Client: A helix phenylalanine, flanked by acidic residues, marks the site on my target, a bacterial PTS EIIA type-4 domain-containing protein.

The target sequence: MTGIVICHKSLAFDLIETASTILGHKEDLHGFSNEKITTEEAVTQIKSLIKTIGDPENVVFMVDLQGGNCWTIAKILTRSHSGYFVLSGVNLPMIFSFLTKKNQLSALDLIHTIEKDAHRGILLEP

My starting nanobody: QVQLQESGGGLVQAGGSLRLSCAASGTIYKISRAGWYRQAPGKERELVAGISSGGSTNYADSVKSRFTISRDNAKNTVYLQMNSLKPEDTAVYYCAAIFERPAGRLYWGQGTQVTVSS

In silico complex, binder last:
Amino acid sequence: MTGIVICHKSLAFDLIETASTILGHKEDLHGFSNEKITTEEAVTQIKSLIKTIGDPENVVFMVDLQGGNCWTIAKILTRSHSGYFVLSGVNLPMIFSFLTKKNQLSALDLIHTIEKDAHRGILLEP
Amino acid sequence: QVQLQESGGGLVQAGGSLRLSCAASGTIYKISRAGWYRQAPGKERELVAGISSGGSTNYADSVKSRFTISRDNAKNTVYLQMNSLKPEDTAVYYCAAIFERPAGRLYWGQGTQVTVSS
């Protein structure tokens, strides 16, 4: 499974670097920013990124905001490819789950697990 | 600033060989993944060959067995050995690379022309 984080500004890169610093790796995880490019340009650039990665059968897009531009870019990419998935509301628990479980789970089990773990990482206290 | 510089293009007769080089500069980070793309006039840019950090390779069907991608991590350089060249291989060849940082950002070279005469 390959993960591509798509966010506004530098957020995707900062999330990945933070996770890498804590976990010691960022294998199969890539970032992309929609800054100063059109939706069409972003889709084209991400297609080139996917091909350069090795044209993986399965990709999960982890985006900042459901309904936002990064989400729209990801949805366009998934429309004609059954192996591509979108998760919105990306956070560190989602990325940690991806990095720690991607080699233990099938593609379908992984995407469901990382969605659940993203929610489990949000806890109101005391 | 990160730069990718292609070299080794030129004019060659059909059946000939060329070796393209793509040298990275302006960064302390190593190439994580790289690929060679080509664009013929009036056509879309297409991936020709790719290579991972671990050395695993992939090729377009049209170039399998004739082209070989390789890398030299010490020089932060990627190569494309092109053998048995055909007129159909005529294109501008572009290097593309992802470095270890920032994760997933794809950088492009300016391109080098390869022309195969019949």

Where do they meet?

Consultant: Numbering each chain sequentially, the binder's CDR3 loop lies against target Phe13, Glu17 and Lys26, and joins the framework in covering the target helix that carries Ser48, Leu49 and Thr52. Every structure and binding outcome here is a computer prediction, not a measurement.

Client: Should I expect the binder swaps Ala96→Phe/Arg101→Met to boost binding?

Consultant: No, expect a steep decline, with no reliable pose. Ala96 has no steady target contact, but Arg101 forms a salt bridge with target Glu17, which neutral methionine cannot. That may explain it, though the phenylalanine could also contribute.

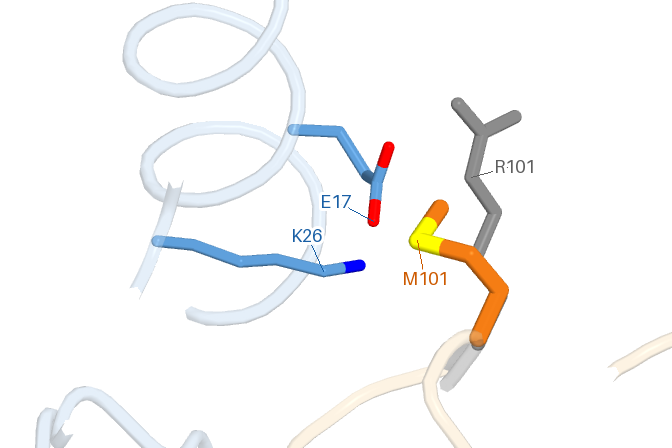
Arg101→Met overlaid on the earlier pose near target Glu17 and Lys26, with old side chain gray, new orange and target blue. Dashes in these pictures mark polar contacts in a single prediction; the text follows the consensus of the predictions, so the two can differ.

Client: Indicate whether Asn58→His raises, lowers or preserves binding.

Consultant: It raises predicted binding. Asn58, in CDR2, makes no lasting contact, whereas histidine hydrogen-bonds to the backbone of target Lys51 and rests against Gly54. The larger side chain seems to reach the helix's end. This becomes the working design, the base for further swaps.

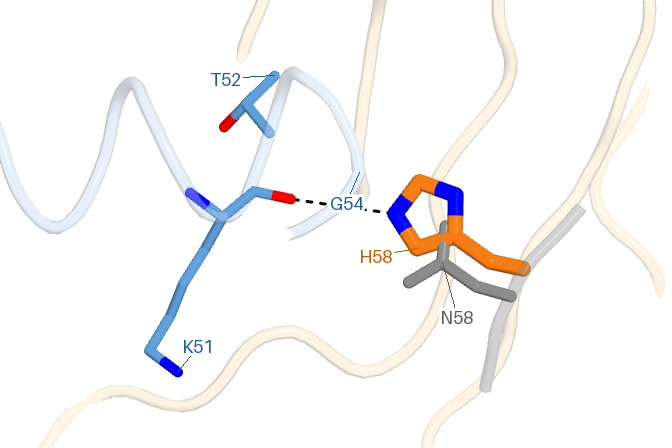
Asn58→His with target Lys51, Thr52 and Gly54.

Client: Is Ile98→Trp/Glu100→Tyr something I'd regret ordering?

Consultant: Probably; modelled binding gets worse. In CDR3, tryptophan adds target Phe32 to the existing Leu49 contact, while tyrosine trades a backbone bond to target Lys26 for contact with Phe13 and Ile16. The binder shifts and its Arg33 loses a bond to target Ile53, so the bulky rings may displace more than they add.

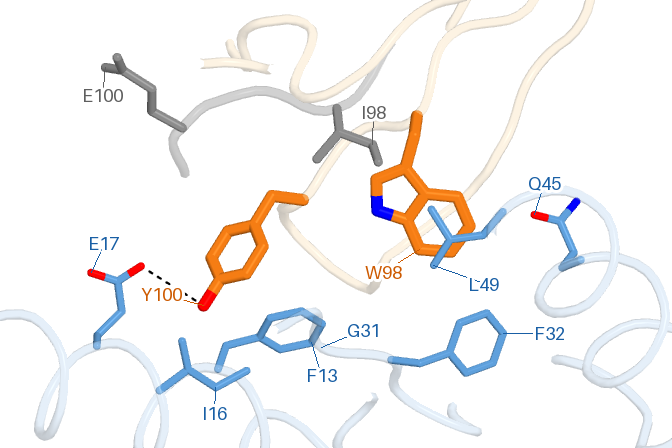
Ile98→Trp/Glu100→Tyr with target Phe13, Ile16, Phe32 and Leu49.

Client: Classify Leu106→Asn as affinity-enhancing, affinity-reducing or neutral.

Consultant: Affinity-reducing, in the prediction. Leu106, late in CDR3, lies against target Ser48 and Thr52. Asparagine hydrogen-bonds to both, but binder Glu100 loses its bond to target Lys26. Polar bonds compete with water and apparently don't replace leucine's fit.

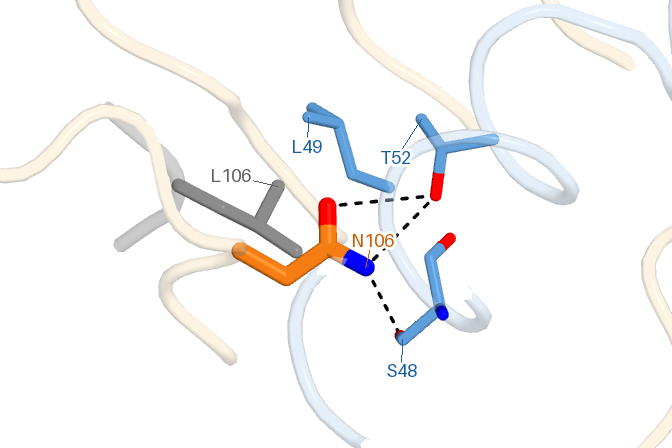
Leu106→Asn with target Ser48, Leu49 and Thr52.

Client: A basic question: what does Leu106→Ile do to affinity?

Consultant: It sharply reduces predicted affinity, leaving no credible pose. Isoleucine is just as hydrophobic but branches closer to the backbone, so the spot over target Ser48 and Thr52 seems to select for shape.

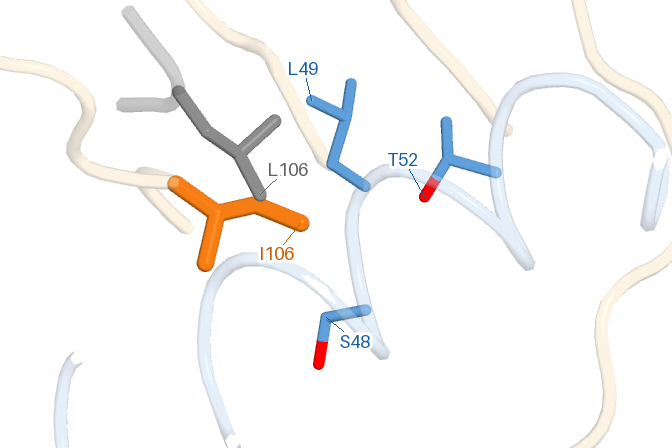
Leu106→Ile with target Ser48, Leu49 and Thr52.

Client: Does Ser53→Arg/Ile98→Leu improve recognition of the target?

Consultant: Yes, computed recognition improves, and the working design takes both. The contacts don't show why: neither residue at CDR2 position 53 steadily touches the target, and leucine meets target Leu49 as isoleucine does.

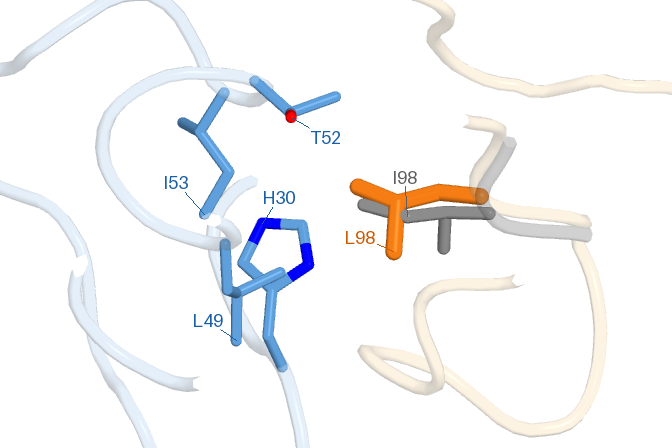
Ile98→Leu with target His30, Leu49, Thr52 and Ile53.

Client: Should I expect a boost from Arg33→Tyr/Leu106→Arg?

Consultant: No, expect a large drop and an uncertain pose. Arg33, in CDR1, touches target Ile53 and bonds to its backbone, while arginine at 106 puts a long, charged chain where leucine fits against the helix. Either swap could be responsible.

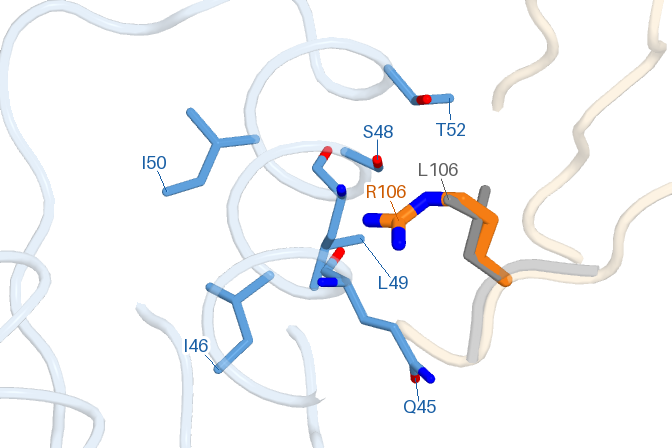
Leu106→Arg overlaid on the earlier pose near target Ser48, Leu49 and Thr52.

Client: Does Arg33→His/Arg105→Tyr raise, lower or preserve binding?

Consultant: It raises modelled binding, and both swaps stay. Histidine still touches target Ile53 but drops the backbone bond. In CDR3, Arg105 rests on target Phe13, whereas tyrosine only grazes Phe13 and Gly31. These thinner contacts don't account for the gain.

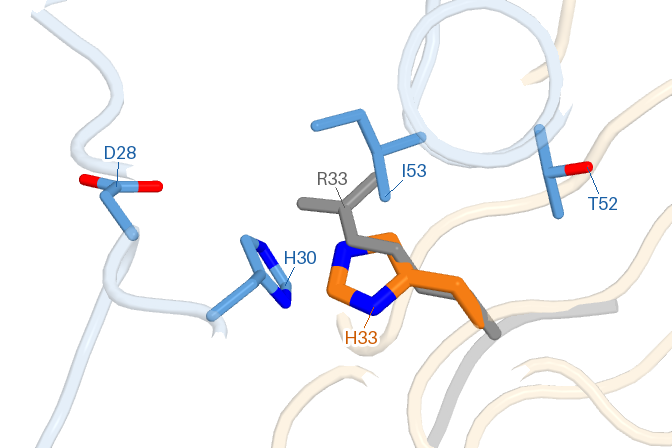
Arg33→His with target Asp28, His30, Thr52 and Ile53.

Client: Would I regret ordering Leu98→Val/Pro102→Gly/Ala103→Lys?

Consultant: No, predicted binding improves, and all three join the working design. Valine keeps the contact with target Leu49, while glycine largely gives up proline's hold on Phe13. Position 103 moves its backbone pairing from target Gly31 to Ser33, with lysine lying against Ser33 and Glu35. The pose shifts, and binder Arg53 now bonds to target Lys26's backbone. A more flexible loop may permit this, but no swap can be credited alone.

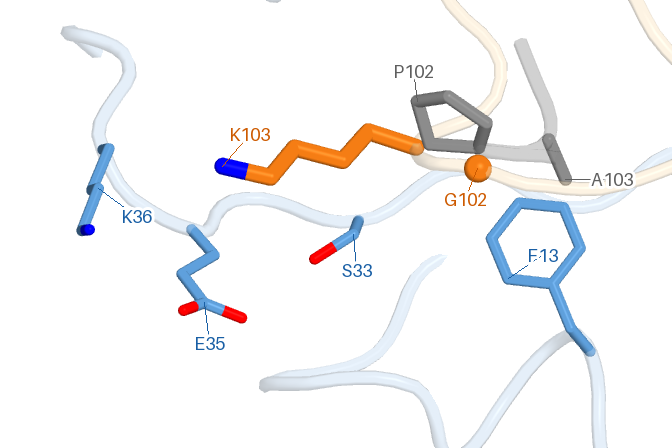
Pro102→Gly/Ala103→Lys, with the old binder overlaid on the new pose, near target Phe13, Ser33 and Glu35.

Client: How would you classify Tyr105→Phe/Leu106→Tyr for affinity?

Consultant: As strongly affinity-reducing in the model, with no dependable pose. In the working design, Tyr105 now nestles against target Phe32, Ile37 and Gln45 and hydrogen-bonds to Glu35's backbone. Phenylalanine lacks its hydroxyl, and a ring at 106 may crowd target Ser48 and Thr52.

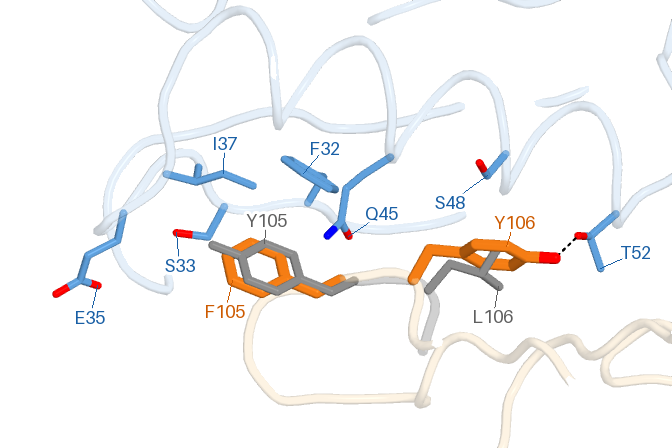
Tyr105→Phe/Leu106→Tyr with target Phe32, Glu35, Ile37, Ser48 and Thr52.

Client: What does Lys103→Asp do to affinity?

Consultant: It raises computed affinity and is carried forward. Aspartate gives up lysine's packing against target Ser33 and Glu35 but keeps the backbone pairing with Ser33, and binder Tyr105 gains a bond to that same residue's backbone. The short side chain may let the loop settle better; no new salt bridge appears.

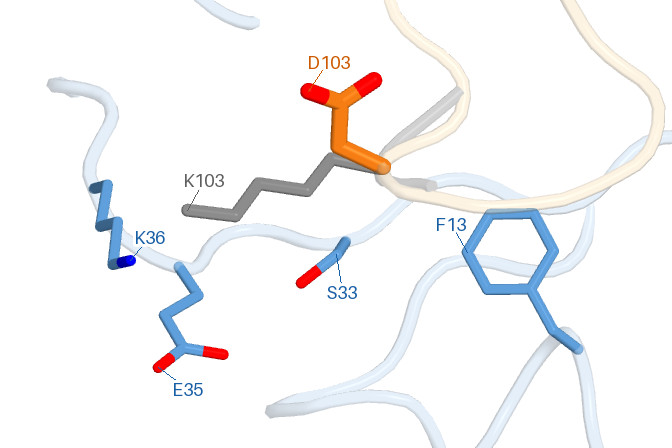
Lys103→Asp with target Ser33, Glu35 and Lys36.

Client: Does Gly104→Ala/Tyr105→Thr confer improved recognition?

Consultant: No, predicted recognition worsens greatly, and the pose is unresolved. Gly104 skims target Phe13, Gly31, Phe32 and Leu49, where even a methyl group may not fit. Threonine is probably too short to replace tyrosine against target Phe32, Ile37 and Gln45.

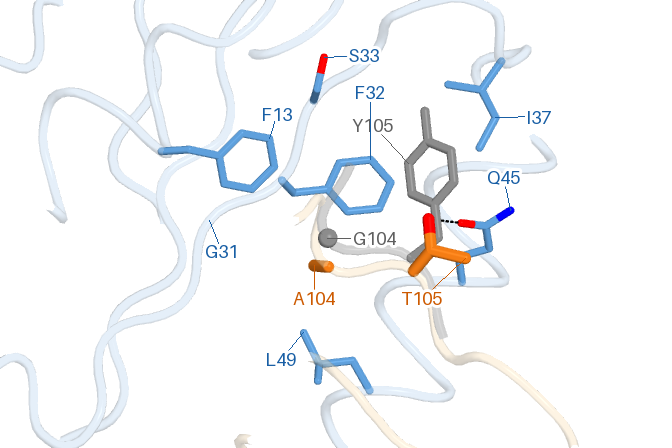
Gly104→Ala/Tyr105→Thr with target Phe13, Gly31, Phe32, Ile37 and Gln45.

Client: Is Ala34→Pro/Leu106→Tyr likely to boost binding?

Consultant: No, expect a severe decline, without a trustworthy pose. Ala34, in CDR1, only brushes target Thr52, but proline could distort the binder's backbone. Tyrosine again replaces the leucine on target Ser48 and Thr52, making it a suspect, though it is never tried alone.

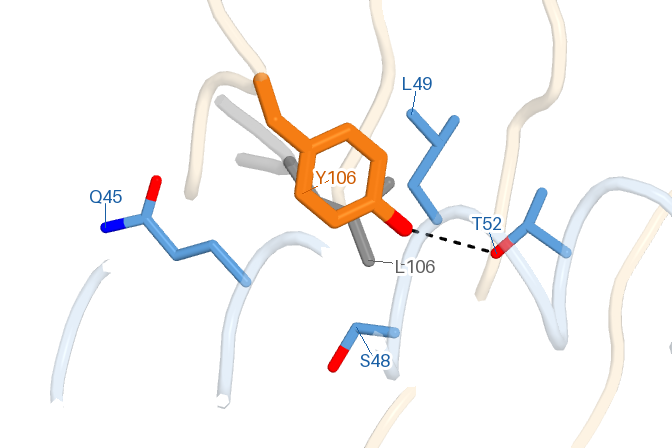
Leu106→Tyr with target Gln45, Ser48, Leu49 and Thr52.

Client: Indicate which way Arg53→Tyr/His58→Ile/Val98→Trp moves binding.

Consultant: It lowers predicted binding a great deal. Tyrosine touches target Lys26 but loses arginine's bond to its backbone. Isoleucine cannot make the bonds His58 now forms with the backbones of target Thr52 and Gly54. Tryptophan spreads from target Leu49 onto Ser48 and Thr52, while binder Leu106 loses Thr52, which suggests crowding.

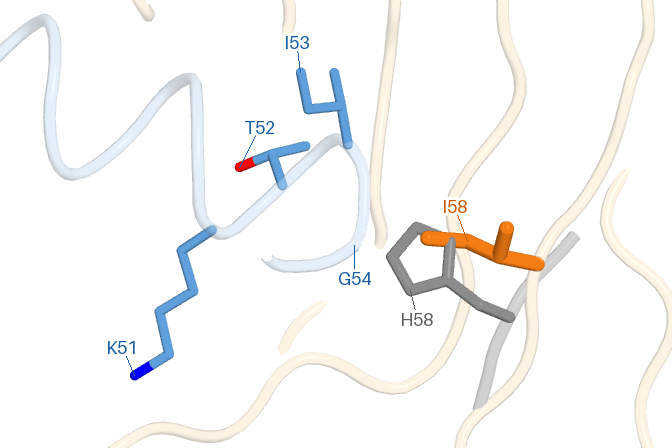
His58→Ile with target Lys51, Thr52, Ile53 and Gly54.

Client: Is Arg53→Lys/Gly102→Ala an order I'd regret?

Consultant: Probably; modelled binding gets much worse. Lysine loses arginine's backbone bond and packing at target Lys26, leaving only like charges close together. Alanine, like glycine, hardly touches target Phe13, yet binder Glu100 and Arg101 lose their salt bridges to target Lys26 and Asp14, respectively. Both swaps look conservative, but either could unsettle this network.

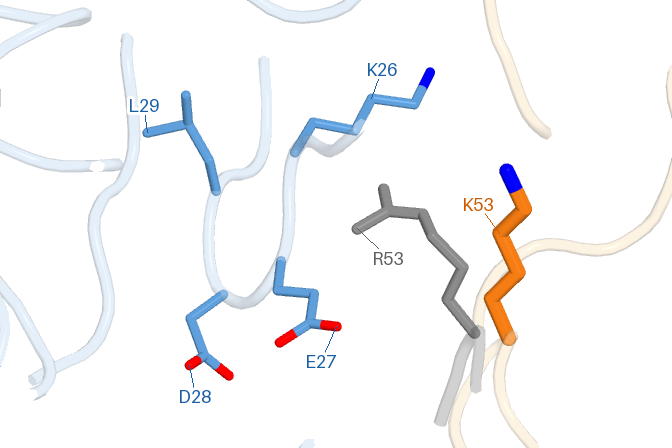
Arg53→Lys with target Lys26, Glu27, Asp28 and Leu29.

Client: Classify Arg101→Gly by its effect on affinity.

Consultant: Heavily affinity-reducing in the prediction, with no convincing pose. Arg101 lies along target Phe13 and forms salt bridges with both Asp14 and Glu17. Glycine removes all of that and loosens the loop. This lone swap supports the suspicion raised by methionine: the acidic patch seems to need a positive partner.

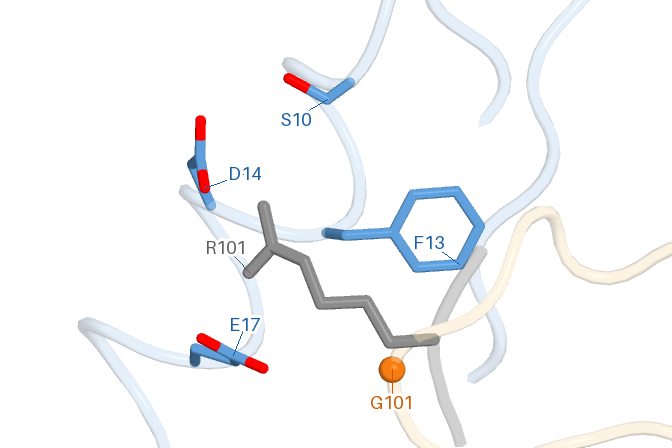
Arg101→Gly overlaid on the earlier pose near target Phe13, Asp14 and Glu17.

Client: And what does Val98→Thr/Asp103→Leu do to affinity?

Consultant: It reduces computed affinity. Threonine is valine's size but more polar, and scarcely reaches target Leu49. Leucine keeps the backbone pairing with target Ser33 and adds packing there, yet binder Arg53 loses its bond to target Lys26 and Tyr105 loses contact with target Gln45. The weaker hydrophobic contact is a plausible cause, though not an isolated one.

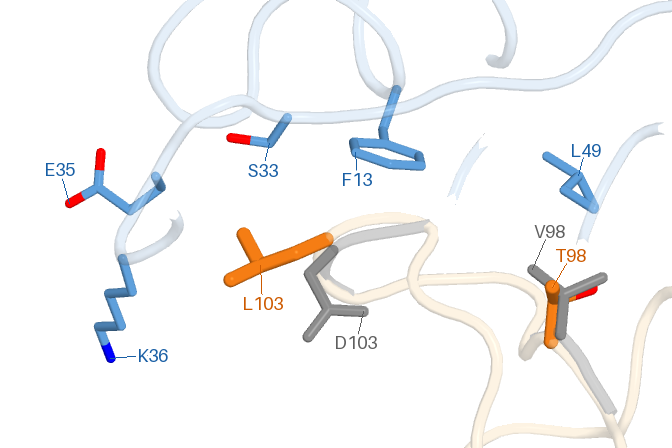
Val98→Thr/Asp103→Leu with target Ser33, Glu35 and Leu49.

Client: Which design comes out best overall?

Consultant: The working design from the Lys103→Asp step, predicted to bind far better than the start and with a confidently modelled interface. It carries Arg33→His/Ser53→Arg/Asn58→His/Ile98→Val/Pro102→Gly/Ala103→Asp/Arg105→Tyr.

Its sequence: QVQLQESGGGLVQAGGSLRLSCAASGTIYKISHAGWYRQAPGKERELVAGISRGGSTHYADSVKSRFTISRDNAKNTVYLQMNSLKPEDTAVYYCAAVFERGDGYLYWGQGTQVTVSS

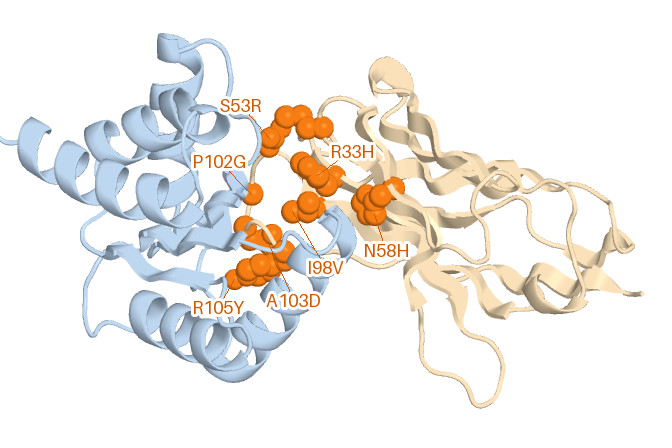
The final complex, target pale blue and binder pale orange, with changed side chains as orange spheres.

Client: So what does this target want from a binder?

Consultant: The predictions favor arginine at binder position 101, against target Phe13, Asp14 and Glu17, and leucine at 106, against target Ser48 and Thr52. Histidine at 58 suits the backbone at that helix's end, and a short aspartate at 103 beats lysine while pairing through its backbone with target Ser33.

On evidence from combined swaps, they also favor tyrosine at 105 against target Phe32 and Ile37, a modest aliphatic residue at 98 on target Leu49, Arg53 and Glu100 engaging target Lys26, and glycines at 102 and 104.

They argue against removing the charge at 101, replacing Leu106 even with its isomer, and, less certainly, putting tryptophan at 98. Extra contacts are no guarantee of better predicted binding when they come at the expense of existing ones.